Designing a minibinder for a Paenibacillus sigma factor

The target is a sigma-70 family RNA polymerase sigma factor from Paenibacillus, possibly a single domain of the protein. Sigma factors direct bacterial RNA polymerase to promoters.

Target sequence: MPDPLSPKLTAAAGFNHYTQQYSGPVYALSCLLLEQGVRAEQAATATFVALHPLWLKGRLSGDAAAAAAYRECIRQCAMLAHDRSRCASAPLSWDDHVASALWYGIQLPLSDISQILECSVPELKARLRGIREQMAAAHSALPAVHRPSAG

Starting binder, 77 residues: MSNEGKSLPEQLRDTMREAPGEERFRKLRNAGIAYALVFLGVPESSLDGYPEETKREILRMAEELAPEYAERQREIQ

A model of the two together, with the target as the first chain:
């Protein structure tokens, strides 16, 4: 627990606490999005490197700090995904893959996800319903034998 | 103390590994693979390169995640 008596001393220590608080969720999200441990760790590290100057400017507080961690993680993962590949077994767009990972993988409340993705809850629910339909179609089409992804 | 002389990226990597170490990263990676099996339909044969204990852990996680995914699918309707 950080020392609450030293707020200016906590500029660096406060960022360490913020990083420790969100490193687990950020790394989990990056694992879901990138499927490779080395890239996932790289994305998670780059996330907090990018957030550090915003923290120093006092622009990461409250609920915005949590949303910023996830949002920056998504941005970093998009950069590391090279060809912005979709999941090999499902034809999801990158944005749908992100929404799916947050809802099914991380299991955040819809209100938190809507804040991260900067959309309304009704819009998010419509997107998730569309993803469900795409996944149902993809599962029924999945071969017993390997079918190479289009890439 | 452990951060003296380290770059910001190095300090952040150390922070992320500090408490659980390699086991935390291994478990999170395995959970991601389980997610891919259950939700993304990746075939179980994709596990053929892993040690048996790792395969069992991934498959156990996949069994635990499947009912949670079904509940989440119902929650958006």
């Amino acid at each position: 627990m950080p020392d609450p008596l030293s707020p200016k001393l906590t500029a660096a220590a406060g960022f360490n606490h913020y990083t420790q608080q969100y490193s687990g969720p950020v790394y989990a999200l990056s694992c879901l999005l990138l499927e490779q441990g080395v890239r996932a760790e790289q994305a998670a590290t780059a996330t907090f490197v990018a957030l550090h100057p915003l923290w120093l400017k006092g622009r990461l507080s409250g609920d915005a700090a949590a949303a910023a961690a996830y949002r920056e993680c998504i941005r970093q993962c998009a950069m590391l995904a090279h060809d912005r590949s979709r999941c090999a077994s499902a034809p999801l767009s990158w944005d749908d893959h992100v929404a799916s990972a947050l809802w099914y993988g991380i299991q955040l409340p819809l209100s938190d996800i809507s804040q991260i993705l900067e959309c309304s809850v009704p819009e998010l629910k419509a997107r998730l319903r569309g993803i469900r339909e795409q996944m149902a179609a993809a599962h029924s089409a999945l071969p017993a034998v390997h079918r190479p992804s289009a890439g | 103390m452990s951060n003296e002389g380290k770059s910001l990226p190095e300090q952040l990597r150390d922070t992320m590994r500090e408490a659980p170490g390699e086991e935390r990263f291994r478990k999170l990676r395995n959970a991601g693979i389980a997610y891919a099996l259950v939700f993304l339909g990746v075939p179980e044969s994709s596990l053929d390169g892993y040690p048996e204990e790792t395969k069992r852990e991934i498959l156990r996680m996949a069994e635990e995640l499947a009912p949670e995914y079904a509940e989440r699918q119902r929650e958006i309707q």

The site is mostly helical. One part includes the target's Tyr27, Glu41, Phe48 and Val49, and another its Trp103, Tyr104 and Arg132. The binder meets them with its first, second and fourth helices.

Every structure and effect described here is a computed prediction about the interface, not a measurement. Each candidate is made from the best design so far, the incumbent, and compared with it.

What do L12E and L40F do, when the binder's Leu12 in helix 1 rests against the target's Thr19, Phe48 and Val49, and its Leu40 in helix 2 only grazes the site? The candidate is expected to be a much weaker binder and is dropped. It has no reliable predicted placement. Burying a charge against hydrophobic side chains is a likely cause, though the two edits cannot be separated.

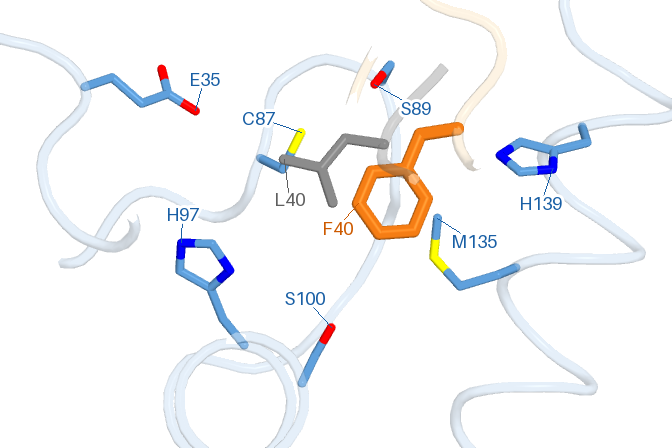
L40F laid onto the earlier pose near the target's His97 and Met135, with the old side chain gray, the new one orange and target residues blue. Dashes in these pictures mark polar contacts in a single prediction; the description keeps to bonds found in a majority of the models.

How do T15V and F39R fare, given that the binder's Thr15 touches the target's Thr19 and Gln20, and its Phe39 lies against the target's Ser100, Tyr104, Ile131 and Met135? Together they are predicted to destabilize the complex greatly, so the starting design stays. The binding arrangement becomes uncertain. Arginine may suit that largely nonpolar patch poorly, but losing the threonine hydroxyl could also matter.

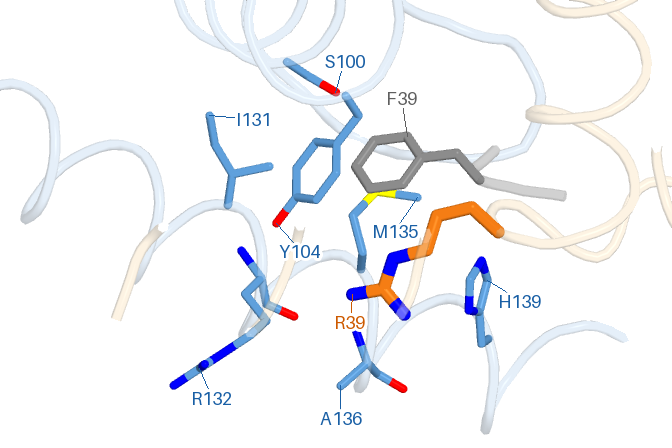
F39R laid onto the earlier pose, among the target's Tyr104, Ile131 and Met135.

What follows from F25M, in helix 2, where the binder's phenylalanine leans on the target's Tyr27? A much stronger binder is expected, and it becomes the incumbent. Methionine keeps that contact and also reaches the target's Glu41, while the binder's Ala19 and Tyr35 gain contacts with the target's Gln20 and Ala101, respectively. A flexible chain may let the helices settle better than a rigid ring does.

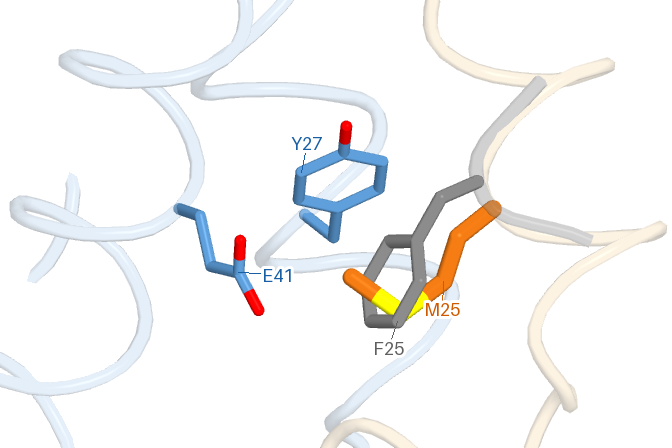
F25M beside the target's Tyr27 and Glu41.

What about L12A, with the binder's leucine now against the target's Phe15, Phe48 and Val49? The edit is predicted to destabilize the complex severely and is not kept. Alanine only skims the patch, and the binder shifts. A methyl group is probably too small to fill this hydrophobic space.

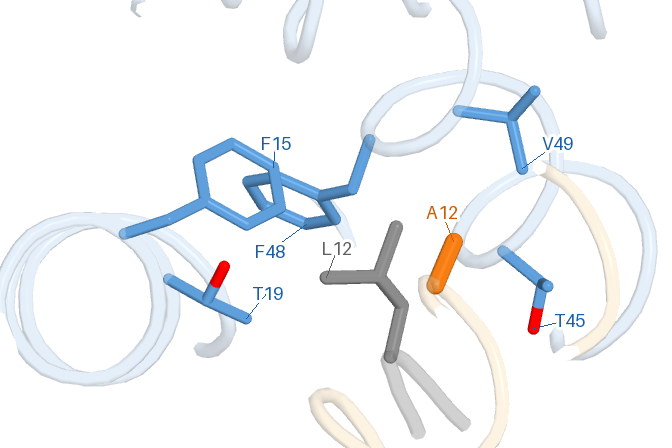
L12A facing the target's Phe15, Phe48 and Val49.

How does Y69F affect helix 4, where the binder's tyrosine contacts the target's Tyr104? Predicted stability is about the same, and the incumbent stays. Phenylalanine retains the contact and adds one to the target's Ala144, though a backbone hydrogen bond between the binder's Phe39 and the target's His139 disappears. The hydroxyl seems dispensable.

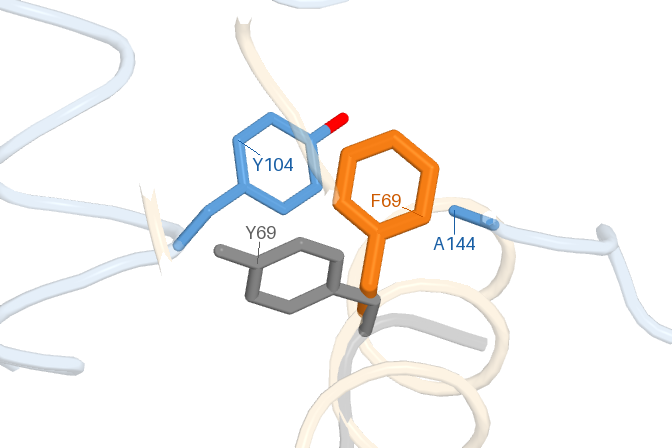
Y69F with the target's Tyr104 and Ala144.

What happens with A19L and Y35D? The binder's Ala19 touches the target's Gln20, while its Tyr35 sits among the target's Leu32, Ala101, Tyr104 and Gly105, hydrogen bonding to Ser100 and the Ala101 backbone. This candidate is expected to be a far weaker binder and is set aside. No dependable arrangement emerges. Exchanging an enclosed ring for a short, charged group is a plausible cause, although the larger leucine may contribute.

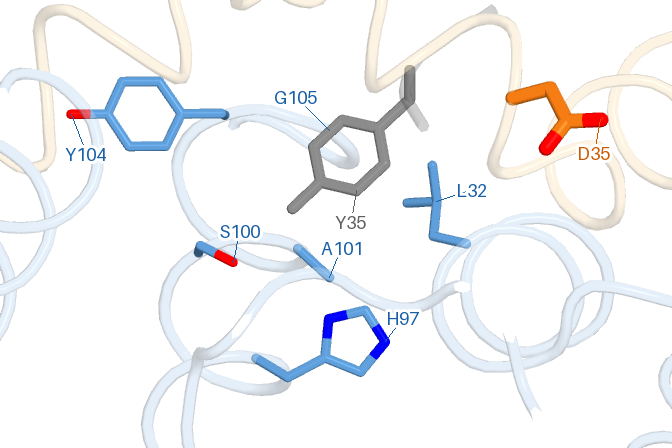
Y35D laid onto the earlier pose, near the target's Leu32, Ser100 and Tyr104.

What does A66L do in helix 4, where the binder's alanine makes no consistent target contact? It is predicted to destabilize the complex sharply, so alanine stays. Leucine reaches the target's Arg132, Met135, Ala136 and His139, but the binder moves, and helix 1 loses contacts with the target's Phe15, Thr19 and Gln20. Despite some gains elsewhere, the added bulk appears to lever the binder out of a better fit.

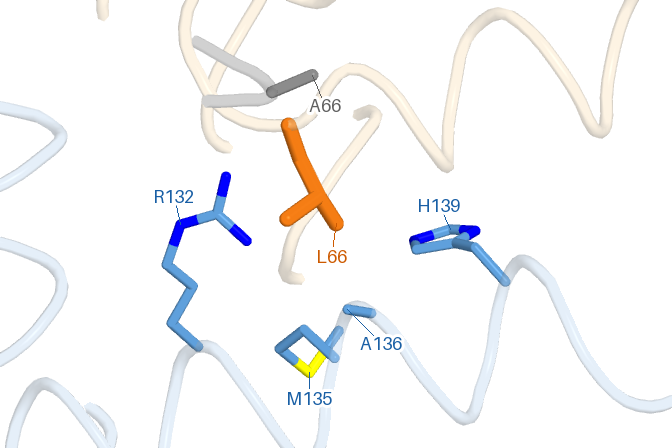
A66L near the target's Arg132, Met135 and His139, with the old binder laid onto the new pose.

How does L12V compare, replacing the binder leucine that meets the target's Phe15, Phe48 and Val49? Binding is expected to be about equally strong, and leucine is retained. Valine holds the target's Phe48 and Val49 and trades Phe15 for Thr45. Its branched side chain apparently supplies enough nonpolar bulk where alanine does not.

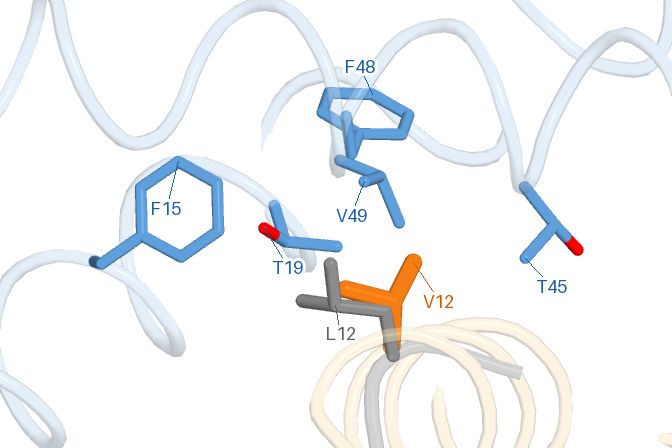
L12V beside the target's Thr45, Phe48 and Val49.

What comes of M16R and E44A, when the binder's Met16 in helix 1 touches the target's Ser23, Glu41 and Ala44, and the binder's Glu44 in helix 3 has no lasting contact? A much weaker binder is expected, and neither edit is kept. Neither new residue engages the target steadily, and the binder shifts, losing contacts with the target's Phe15 and Val49. Losing methionine's snug fit is the likelier cause, though it is not tested alone.

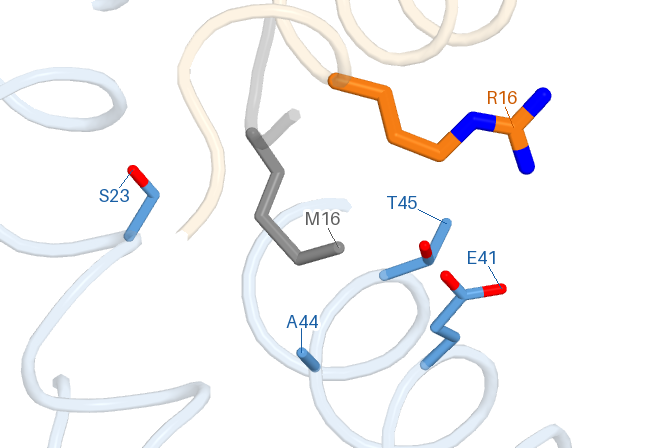
M16R with the target's Ser23, Glu41 and Ala44.

What is the effect of L8R, early in helix 1, where the binder's leucine lies against the target's His52? The prediction is a large destabilization of the complex, and the incumbent stands. Arginine keeps the contact and even adds a hydrogen bond to that histidine, so the contacts do not explain the result. One possibility is the cost of drawing a charged group partly out of water.

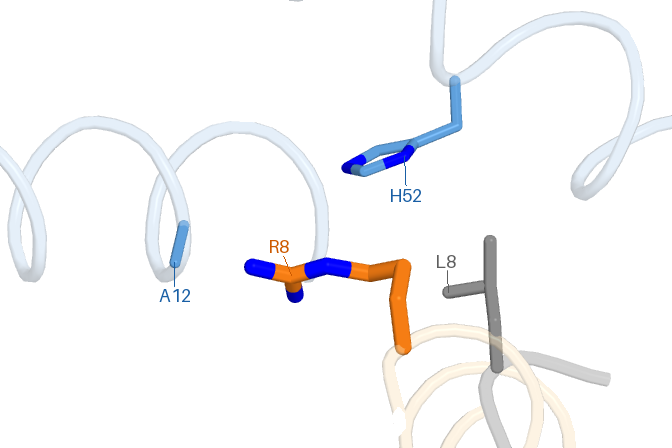
L8R near the target's Ala12 and His52.

How do R13Y and E44A fare, with the binder's Arg13 only brushing the target's Glu41 and Thr45, and its Glu44 making no regular contact? This candidate is expected to be a far weaker binder and is discarded. Tyrosine contacts both target residues and hydrogen bonds to Glu41, but that glutamate loses its salt bridge to the binder's Arg17, and more distant contacts go too. Disturbed charge pairing may be responsible, though E44A cannot be excluded.

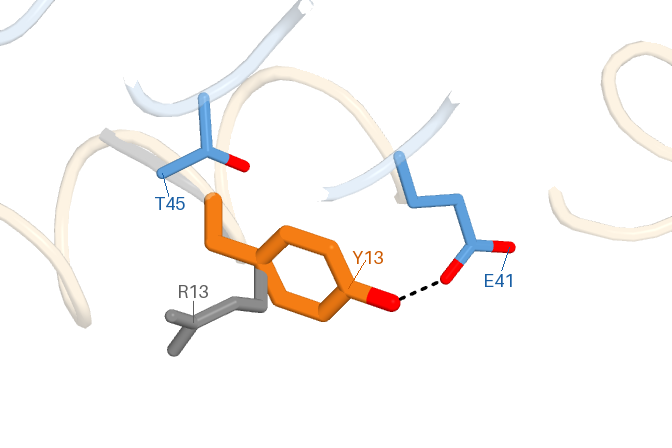
R13Y beside the target's Glu41 and Thr45.

What do G32A and Q73D bring, where the binder's Gly32 in helix 2 scarcely reaches the target's Cys31 and Leu32, and its Gln73 in helix 4 contacts the target's Tyr104 and Arg132? The pair is predicted to stabilize the complex, and both edits enter the incumbent. Alanine now rests on the target's Cys31 and Leu32, while aspartate hydrogen bonds to its Tyr104 and forms a salt bridge with its Arg132. Filling a small gap, steadying a helix and pairing charges could each help.

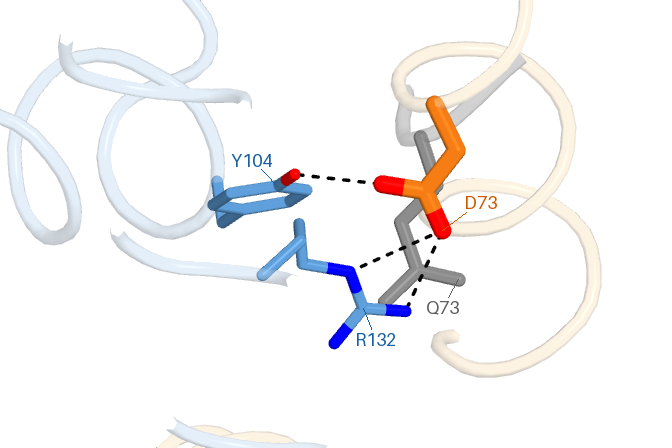
Q73D with the target's Tyr104 and Arg132.

What does L40H change, given that the binder's Leu40 has a backbone hydrogen bond with the target's Ser89? Predicted stability hardly moves, and leucine stays. Histidine makes only glancing contacts, including with the target's Leu92, His97 and Met135, which suggests that neither side chain contributes much here.

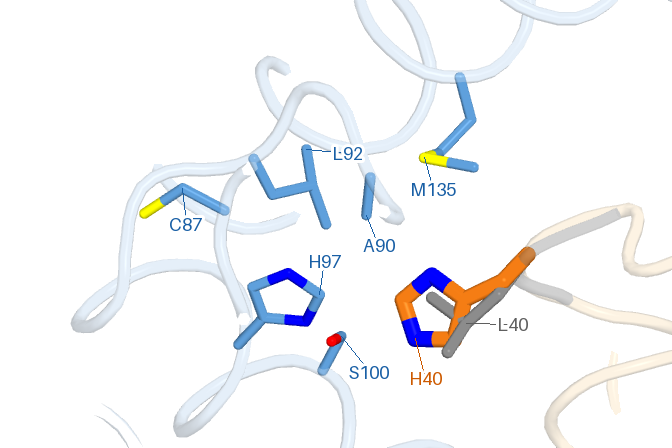
L40H near the target's Leu92, His97 and Met135.

How does Y69F behave in this incumbent, whose Tyr69 still touches the target's Tyr104? The candidate is expected to bind about as strongly and is not adopted. The ring keeps its contact, again suggesting that the hydroxyl adds little.

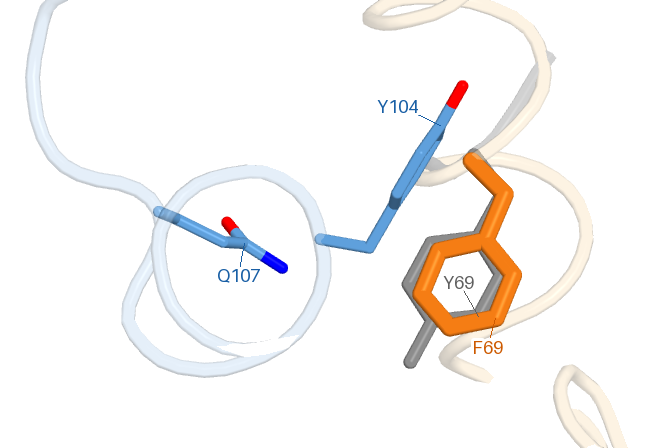
Y69F with the target's Tyr104 and Gln107.

What about E4Q and L8F, when the binder's Glu4 lies in a loop without a steady partner and its Leu8 meets the target's His52? They are predicted to leave stability essentially unchanged, so neither is carried forward. Glutamine remains unengaged, while phenylalanine touches the target's Phe15 as well as His52. The position seems to accept a larger nonpolar group without clear benefit.

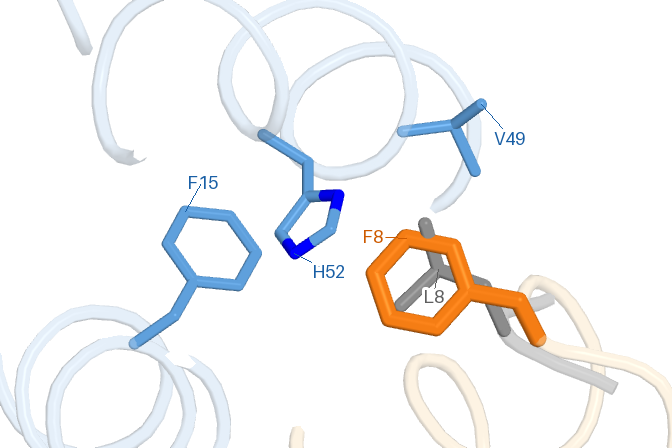
L8F beside the target's Phe15, Val49 and His52.

What results from P20L and F39V, where the binder's Pro20 in helix 1 grazes the target's Ser23, and its Phe39 contacts the target's Ser100, Tyr104, Ile131 and Arg132? This is expected to be a stronger binder and becomes the incumbent. Leucine lies against the target's Ser23 and Tyr27, while valine keeps only Tyr104. The binder's Arg13 also settles against the target's Glu41 and Thr45, and its Arg29 hydrogen bonds to the target's Tyr27. A better fit around helix 1 may outweigh the lost ring contacts, but neither edit can be credited alone.

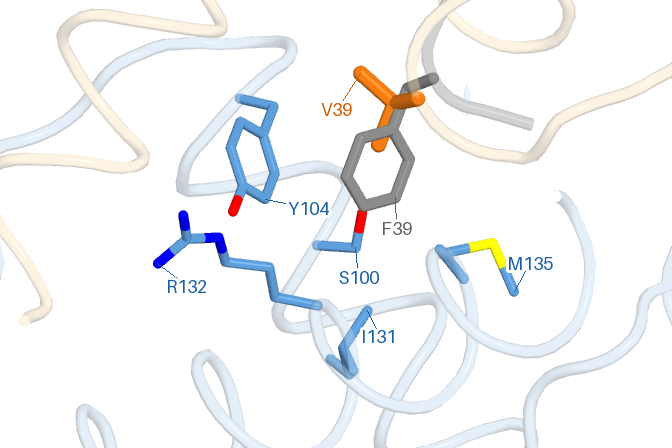
F39V among the target's Ser100, Tyr104 and Ile131.

How do L20P and D73E fare, with the binder's Leu20 against the target's Ser23 and Tyr27, and its Asp73 touching the target's Arg132 and hydrogen bonding to Tyr104? They are predicted to destabilize the complex greatly and are not kept. Proline has no lasting contact, the binder shifts, and the recent gains at its Arg13 and Arg29 vanish. Glutamate forms a salt bridge with the target's Arg132 but loses Tyr104. Either the missing leucine or the longer acid could be responsible.

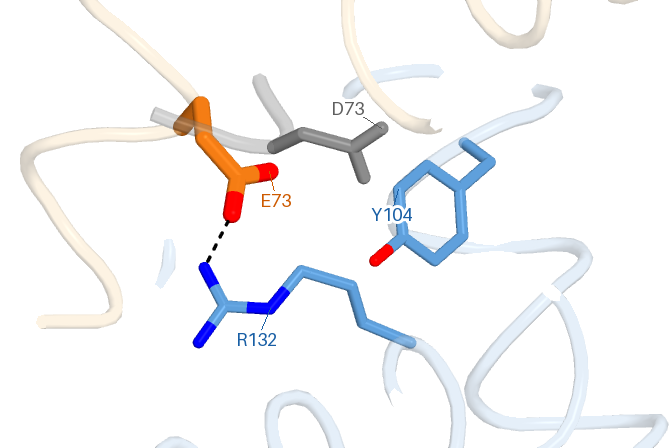
D73E with the target's Tyr104 and Arg132.

The best design in the series carries P20L, F25M, G32A, F39V and Q73D. It is expected to be a much stronger binder than the start, and its interface is predicted with confidence.

Final sequence: MSNEGKSLPEQLRDTMREALGEERMRKLRNAAIAYALVVLGVPESSLDGYPEETKREILRMAEELAPEYAERDREIQ

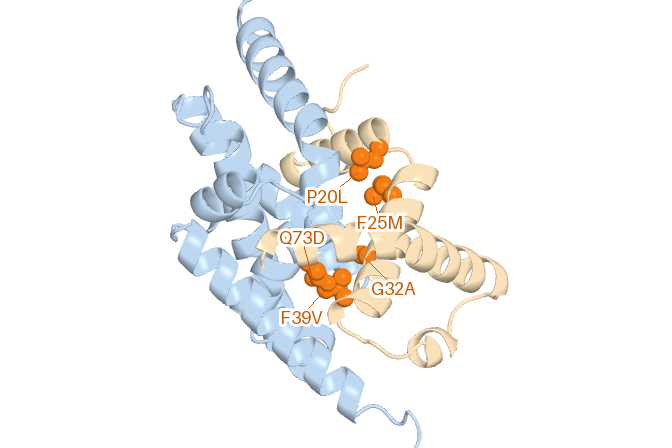
The final complex, with the target pale blue, the binder pale orange and side chains that differ from the start as orange spheres.

Along helix 1, the predictions favor nonpolar side chains. Binder position 12 takes leucine or valine against the target's Phe48 and Val49, and position 8 takes leucine or phenylalanine beside the target's His52. The best design also places its Met16 and Leu20 against the target's Ser23 and Tyr27, and keeps its Arg13 and Arg17 by the target's Glu41.

In helix 2, methionine at binder position 25 is the only gain traced to a single edit. The favored combination also has alanine at 32, valine at 39 and a tyrosine at 35 that hydrogen bonds to the target's Ser100. In helix 4, either tyrosine or phenylalanine serves at 69, and aspartate at 73 is favored in company with G32A. The binder's Arg72 and Ile76 contact the target's Trp103, though no candidate tests them.

The predictions argue against alanine at binder position 12, arginine at 8 and leucine's bulk at 66. Less certainly, because those edits come in pairs, they disfavor charges at 12, 16, 35 and 39, tyrosine at 13, and proline at 20 together with glutamate at 73. Overall, they favor added contacts that leave the rest of the binder well seated on the target.